Substitutions in a nanobody against acyl carrier protein

The target is acyl carrier protein from Bacteroidota: MEIKEFIEKFAEIFDETDASTLTPETKFREIDEWSSISALGVIALADEEFDVELSGSELRQVNTIQELYNLISSK

The starting nanobody, numbered sequentially along its chain, is: QVQLVESGGGLVQAGGSLRLSCAASGSIDHFLIMGWYRQAPGKQRELVAVIILGRLARYADSVEGRSTISSDNAKNTVYLQLSSLKPEDTAVYYCNAKAAADPDSLELIAYWGQGTQVTVSS

In silico complex, binder last:
């Protein structure tokens, strides 16, 4: 999966945030809609789209969408 | 504490359509993934469709283009519409739901329904 497609799927976690507002350099916790639900959505995305078990501690180690994509892809 | 109850199964003729429902009960605010799996006699259980946060749907290749998964968050219910049914779709269909272990956890726990039989006759 390429990062452009990843950004599209990542944006589906949110109600009001469009993928067009996101870039690989976006710090995902700084997205206005970001919440504890968003973090759980990222875990769910990794599990179902990539068959990757992403832990909370792993998620805390990354800040940008690019870093998140790299982490999930390396697993 | 979480119970999943499937309904909508039964006997249907090839080419027909069916709508499966799965209602979840218990603590519900943290259901992140809901979906459907199926198991035919002598086969392994396989994914049919899942929906993440009621928005992001994923389908198995075998049903893509003739299935639709949706959810009703107010009723904590997930639906699977199957059309153009084939005898090969005959299976027990299981509801699956995944939720966080607790509000501060990022660990998911999976829950399963008891299954509903779908039989497609030629």
């Amino acid at each position: 999966m390429e990062i452009k497609e990843f950004i599209e799927k990542f944006a589906e976690i949110f109600d009001e945030t469009d993928a067009s507002t996101l870039t690989p350099e976006t710090k995902f916790r700084e997205i206005d809609e970001w919440s504890s639900i968003s973090a759980l959505g990222v875990i769910a995305l990794a599990d179902e789209e990539f068959d990757v078990e992403l832990s909370g501690s792993e998620l805390r180690q990354v800040n940008t969408i690019q870093e998140l994509y790299n982490l999930i892809s390396s697993k | 504490q979480v119970q999943l109850v499937e309904s909508g199964g039964g006997l249907v003729q090839a080419g027909g359509s069916l709508r499966l429902s799965c209602a979840a009960s218990g603590s519900i605010d943290h259901f992140l993934i809901m979906g459907w799996y199926r198991q035919a006699p002598g086969k392994q259980r396989e994914l049919v469709a899942v929906i993440i946060l009621g928005r992001l749907a994923r389908y198995a290749d075998s049903v893509e283009g003739r299935s639709t998964i949706s959810s009703d968050n107010a009723k904590n219910t997930v639906y699977l519409q199957l059309s153009s049914l084939k005898p090969e779709d005959t299976a027990v269909y299981y509801c699956n739901a995944k939720a966080a272990a607790d509000p501060d956890s990022l660990e998911l726990i999976a829950y399963w329904g008891q299954g509903t039989q779908v039989t497609v006759s030629s």

All structures and outcomes here are computer predictions, and none has been tested experimentally.

Design 1. L32R/L53V/S105Y changes one residue in each binding loop, CDR1 to CDR3. The starting nanobody, our first template, has no dependable placement on the target, so their contacts are unknown. All told, the variant is predicted to bind more weakly. It also lacks a clear placement, leaving the decline unexplained.

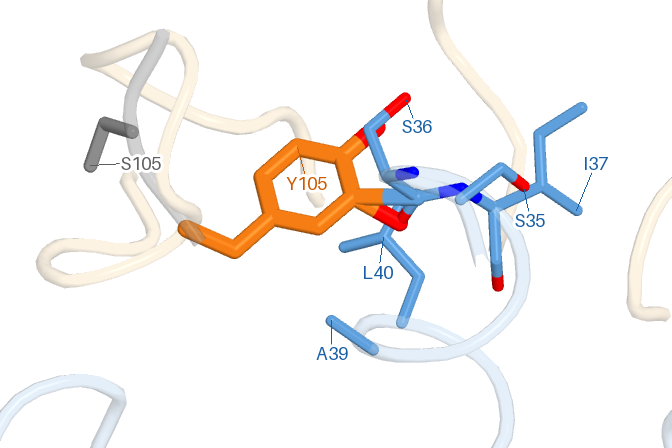
S105Y near target Ser36, Ile37 and Leu40, with the old binder overlaid on the new pose (old side chain gray, new orange, target residues blue). Dashes in these pictures mark polar contacts in a single prediction; some don't hold up in repeat predictions, and the text doesn't count them.

Design 2. I52W/L106F puts aromatic rings in place of two aliphatic side chains with no assignable contacts, in CDR2 and CDR3. With both applied, predicted binding is reduced. The position remains uncertain, so we cannot tell whether either ring crowds the target.

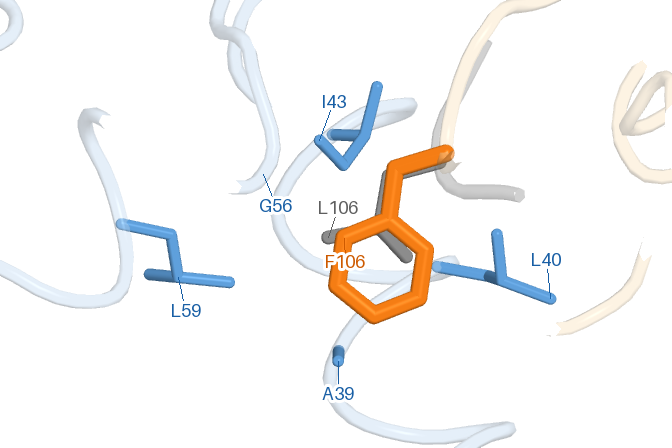
L106F with target Ala39, Leu40 and Ile43.

Design 3. I52L/S105D shifts a side-chain branch in CDR2 and adds a negative charge to CDR3, again without known contacts. Versus the template, it is expected to bind about equally well. Neither docks convincingly, so the tie says little, and the template stays.

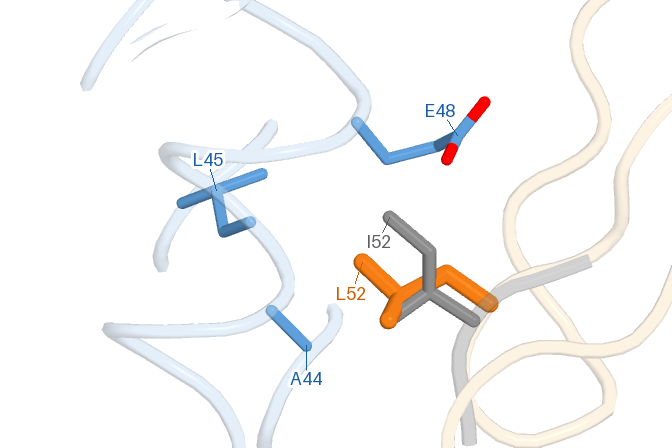
I52L with target Ala44, Leu45 and Glu48.

Design 4. L32V/L56I/L106M replaces a leucine in each loop, none with an established partner. Computed binding versus the template: much stronger. A defined interface appears, with Val32 against target Leu40, Ile56 against target Glu12, and Met106 against target Ala39, Leu40, Ile43 and Gly56. Flexible methionine plausibly molds to this nonpolar patch, although the three substitutions share the credit. This becomes the template.

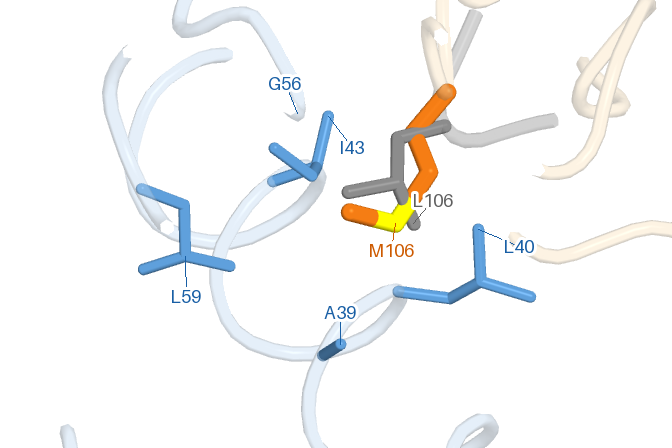
L106M with target Ala39, Leu40, Ile43 and Gly56.

Design 5. In I52R/S105Y/L108W, the outgoing Ile52 rests on target Glu48, Ser105 shares a backbone hydrogen bond with target Gly56, and Leu108 lies against target Ile43 and Asp47. The predicted outcome is a large loss. The nanobody no longer settles in one place, perhaps because three larger side chains overfill the interface.

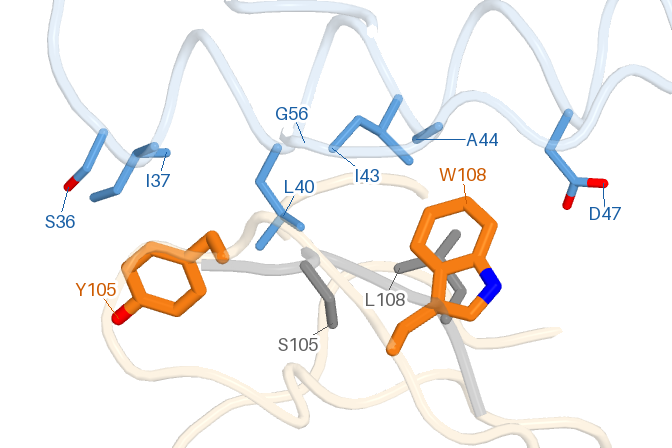
L108W and S105Y with target Ile43, Ala44, Asp47 and Gly56.

Design 6. L53K/R58K/E107S alters Leu53, which touches target Gly41; Arg58, which forms salt bridges with target Glu12 and Glu49 near the like-charged Lys9; and Glu107, which lies near target Glu53. All told, modelled binding is far weaker. No reliable arrangement survives, despite the removal of an acid from beside an acid. Lysine may bridge two glutamates less well than arginine, or be costly to bury at position 53.

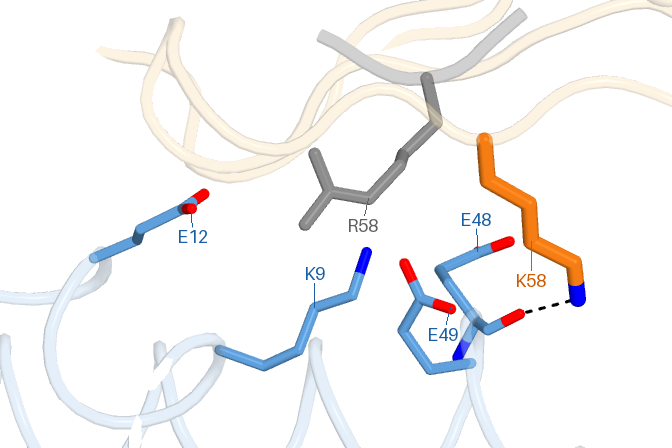
R58K with target Lys9, Glu12 and Glu49.

Design 7. I33L/R55S/I56V changes Ile33, against target Ala44 and Glu48, and Ile56, against target Glu12. It also removes Arg55, which hydrogen-bonds to the target backbone at Glu12 and Ile13 and pairs with target Asp15. With these applied, predicted binding is sharply reduced. The docking becomes uncertain. Serine is probably too short to replace arginine's bonds, though the other substitutions may contribute.

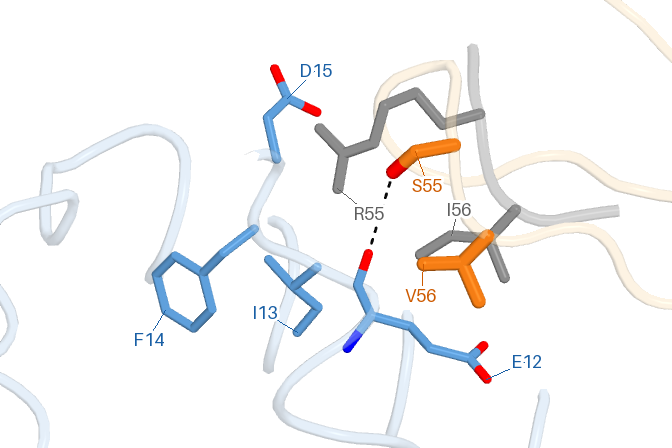
R55S and I56V with target Glu12, Ile13 and Asp15.

Design 8. R55F/A100P replaces the same arginine along with Ala100, which grazes target Leu40. Versus the template, it is predicted to bind worse. Phe55 only brushes target Glu12 and Ile13, likely suffering because its ring can neither donate a hydrogen bond nor pair with an acid. Pro100 still grazes Leu40, while binder Asp104 and Leu108 lose contacts with target Arg60 and Asp47, respectively.

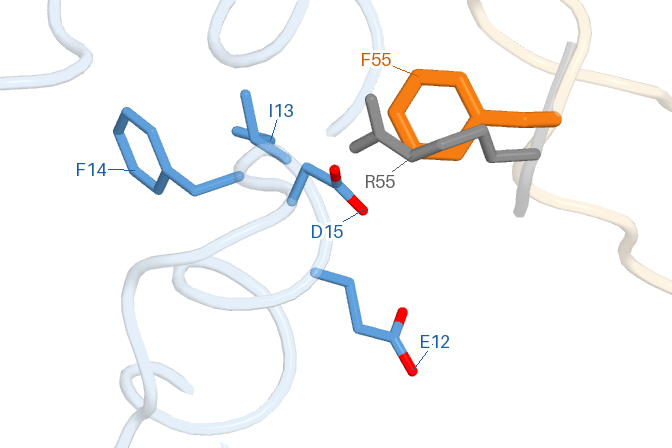
R55F with target Glu12, Ile13 and Asp15.

Design 9. I33L/I52G/R55Y changes both isoleucines that rest on target Glu48, plus the arginine paired with target Asp15. Expected binding versus the template: much weaker. The complex loses its definition. Glycine may leave a gap, and tyrosine cannot keep the salt bridge, but the effects cannot be separated.

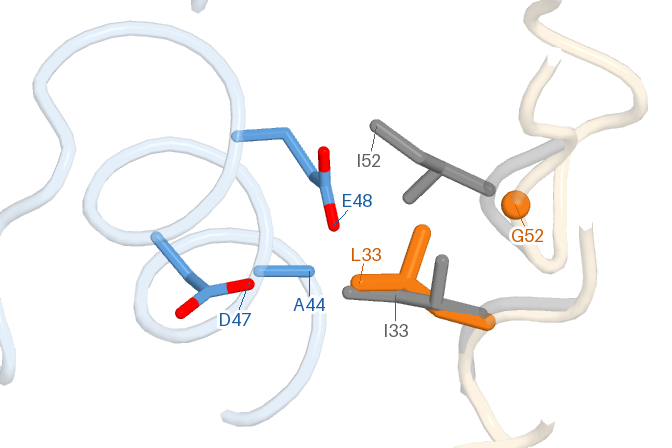
I33L and I52G, overlaid on the template's pose, with target Ala44, Asp47 and Glu48.

Design 10. I52F/L53F enlarges neighboring CDR2 residues that lie against target Glu48 and Gly41, respectively. The computed result is a large loss. No trustworthy placement remains. Glycine lets a partner approach a helix closely, so two rigid rings may hold the loop too far away.

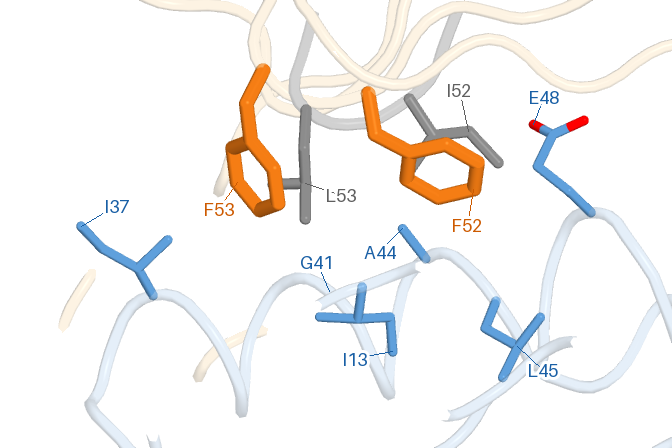
L53F and I52F with target Gly41, Ala44 and Glu48.

Design 11. I33V/S105T trims Ile33, against target Ala44 and Glu48, and adds a methyl group to Ser105, the backbone partner of target Gly56. All told, the variant is predicted to bind more strongly. Val33 keeps only Glu48, Thr105 just skims Gly56, and Leu108 leaves target Asp47. However, binder Ile52, Ile56 and Ala100 now pack against target Ala44, Ile13 and Leu40, respectively, suggesting that the loops settle more snugly. This is the new template.

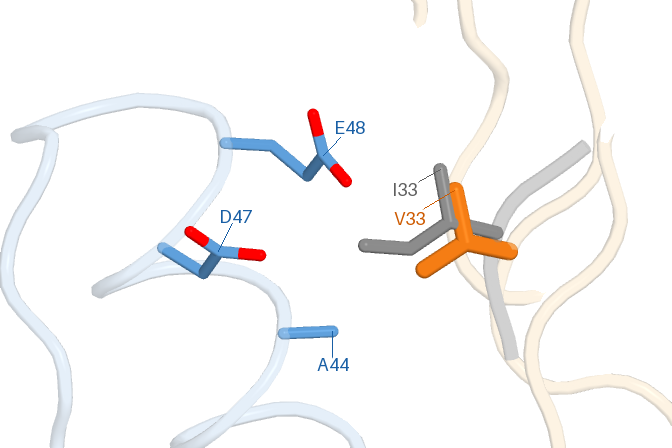
I33V with target Ala44, Asp47 and Glu48.

Design 12. R55W/D104E/E107I replaces Arg55, still bonded to target Glu12, Ile13 and Asp15; Asp104, which grazes target Arg60; and Glu107, now without a steady partner. With these applied, predicted binding is roughly maintained. Trp55 keeps a hydrogen bond to the Glu12 backbone, which its ring NH can donate and phenylalanine could not. Glu104 and Ile107 make only glancing contacts, and the new packing by Ile52 and Ala100 disappears. The template stays.

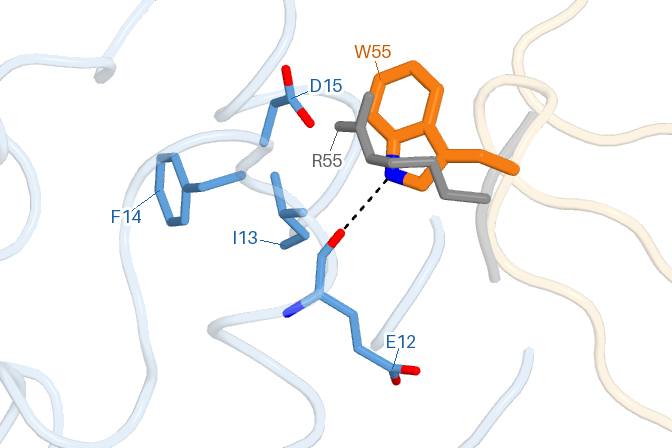
R55W with target Glu12, Ile13 and Asp15.

Design 13. R55W/A100P/P103M combines that arginine replacement with changes to Ala100, against target Leu40, and Pro103, which has no lasting contact. Versus the template, it is expected to bind better. Trp55 bonds to the target's Glu12 backbone and packs against Ile13, while Pro100 and Met103 both meet target Leu40. Fuller burial of these nonpolar residues is a plausible cause, though no substitution is isolated. This becomes the template.

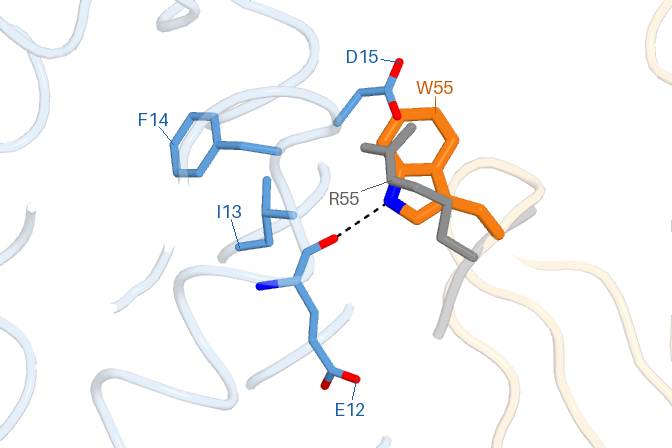
R55W with target Glu12, Ile13, Phe14 and Asp15.

Design 14. D104E/E107I/A110G lengthens Asp104, whose backbone hydrogen-bonds to target Arg60, and replaces two CDR3 residues lacking steady partners. Modelled binding versus the template: about equivalent. Glu104 adds a salt bridge to Arg60 and Ile107 meets target Glu53, but Gly110 stays uninvolved and Trp55 stops packing against target Ile13. The gains and the loss may cancel, and the template is unchanged.

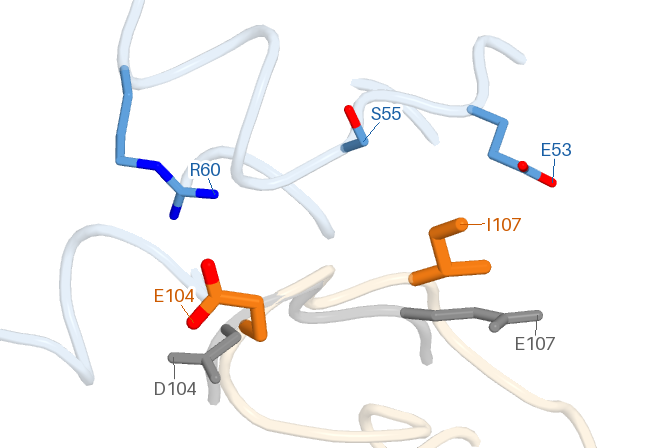
D104E and E107I with target Glu53, Ser55 and Arg60.

Design 15. W55T/P100D/L108F alters Trp55, at target Glu12 and Ile13; Pro100, on target Leu40; and Leu108, now on target Ile43 and Ala44. The predicted outcome is a heavy loss. The nanobody can no longer be placed reliably. Threonine likely lacks tryptophan's reach, and aspartate brings charge to a greasy patch on an already acidic target.

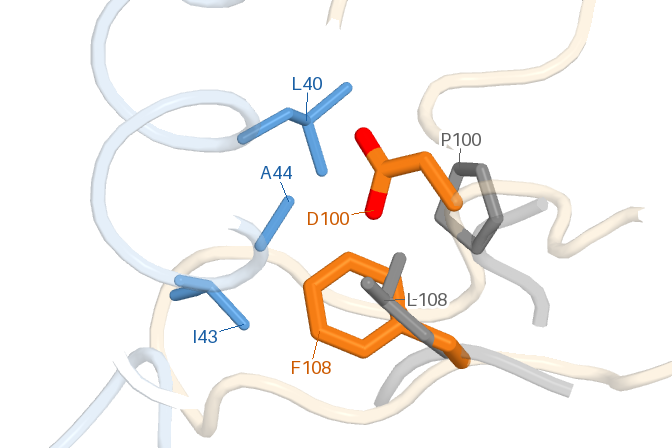
L108F and P100D, overlaid on the template's pose, with target Leu40, Ile43 and Ala44.

Design 16. R58Q/T105L/L108M changes Arg58, bridging target Glu12 and Glu49; Thr105, now backbone-bonded to target Gly56; and Leu108, on target Ile43 and Ala44. All told, computed binding is far weaker. Neutral Gln58 hydrogen-bonds to Glu49 but forms neither salt bridge, Leu105 loses the backbone bond, and Met108 retains only Ala44. As lysine at 58 also accompanied a decline, arginine's forked, charged tip may matter.

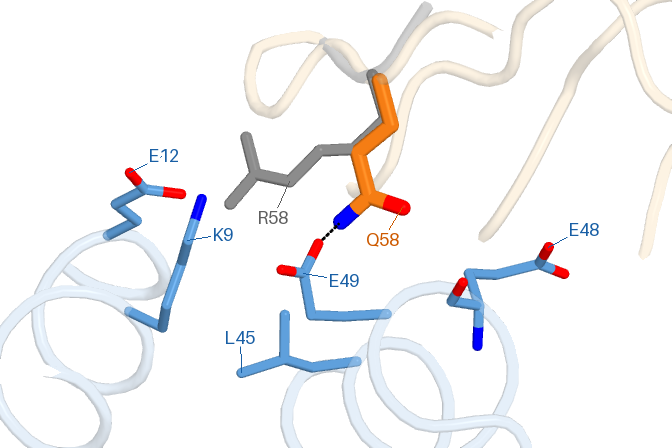
R58Q with target Lys9, Glu12 and Glu49.

Design 17. V33L/D104G enlarges Val33, against target Glu48, and strips the side chain from Asp104, the backbone partner of target Arg60. With both applied, predicted binding is greatly reduced. Gly104 keeps its bond, but Leu33 shifts to target Ala44 and Asp47. Binder Lys98 loses its salt bridge to Glu48, and packing by Ile56 and Arg58 thins. Leucine may displace its neighbors, consistent with designs 7 and 9, though glycine could also loosen CDR3.

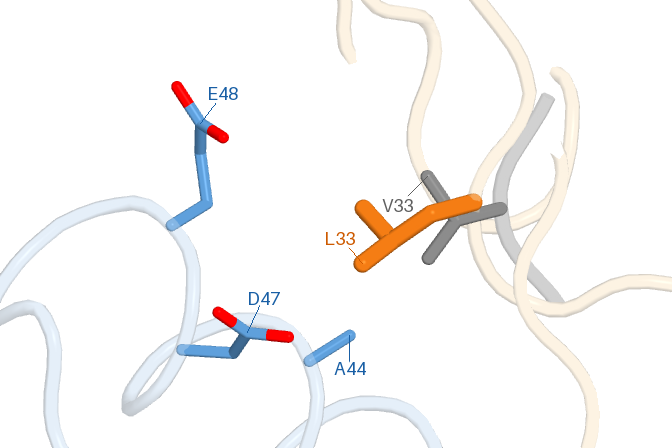
V33L with target Ala44, Asp47 and Glu48.

Design 18. V33T/L53M/L108F changes Val33, on target Glu48; Leu53, on target Ile13 and Gly41; and Leu108, on target Ile43 and Ala44. Versus the template, it is predicted to bind far worse. Met53 additionally reaches target Ile37 and Phe108 reaches target Leu40, yet polar Thr33 makes only faint contact and Trp55 stops packing against Ile13. The added bulk may disturb the overall fit.

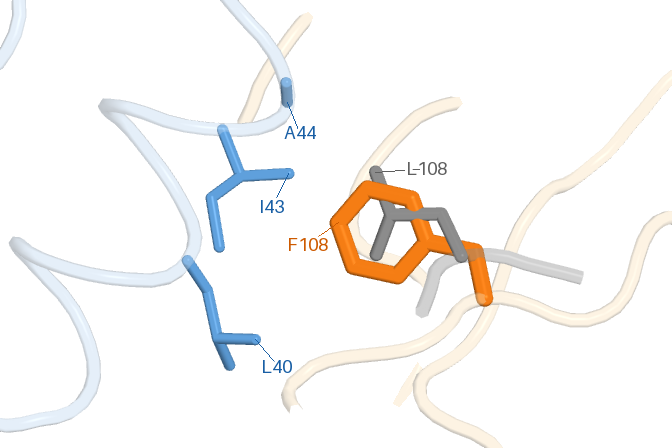
L108F with target Leu40, Ile43 and Ala44.

The best overall is design 13, carrying L32V/I33V/R55W/L56I/A100P/P103M/S105T/L106M. It is predicted to bind far better than the starting nanobody, with moderate confidence in its interface: QVQLVESGGGLVQAGGSLRLSCAASGSIDHFVVMGWYRQAPGKQRELVAVIILGWIARYADSVEGRSTISSDNAKNTVYLQLSSLKPEDTAVYYCNAKAPADMDTMELIAYWGQGTQVTVSS

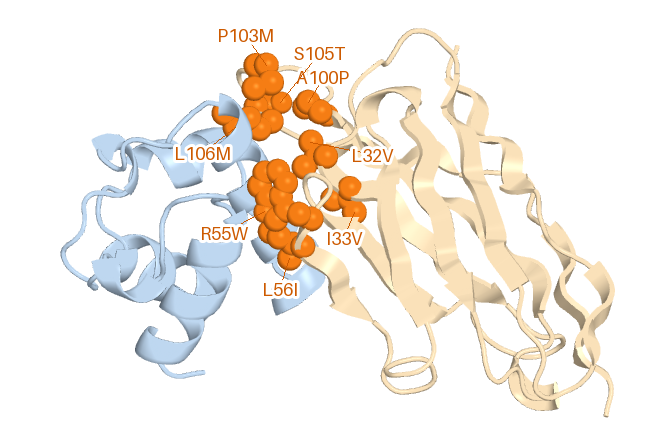
The final complex, with the target pale blue, the binder pale orange and the substituted side chains as orange spheres.

The predictions favor nonpolar cover over the target's helical patch of Ala39, Leu40, Gly41, Ile43 and Ala44. Binder Val32, Pro100, Met103 and Met106 surround Leu40, while Ile52, Leu53 and Leu108 cover the neighboring residues. Position 33 appears to suit a compact, nonpolar, beta-branched side chain, and Ile56 packs against target Glu12 and Ile13.

Around this core, they favor positive charges facing the target's acids: Arg58 with Glu12 and Glu49, and Lys98 with Asp47 and Glu48. Position 55 does best with tryptophan or arginine, both able to hydrogen-bond to the target's Glu12 backbone, while the backbone of binder residues 104 and 105 holds target Arg60 and Gly56.

They disfavor aromatic rings at 52, 53 and 108, leucine or threonine at 33, short side chains at 55, replacing Arg58, and placing charge against the nonpolar patch. Because every design combines substitutions, these preferences remain inferences about the individual positions.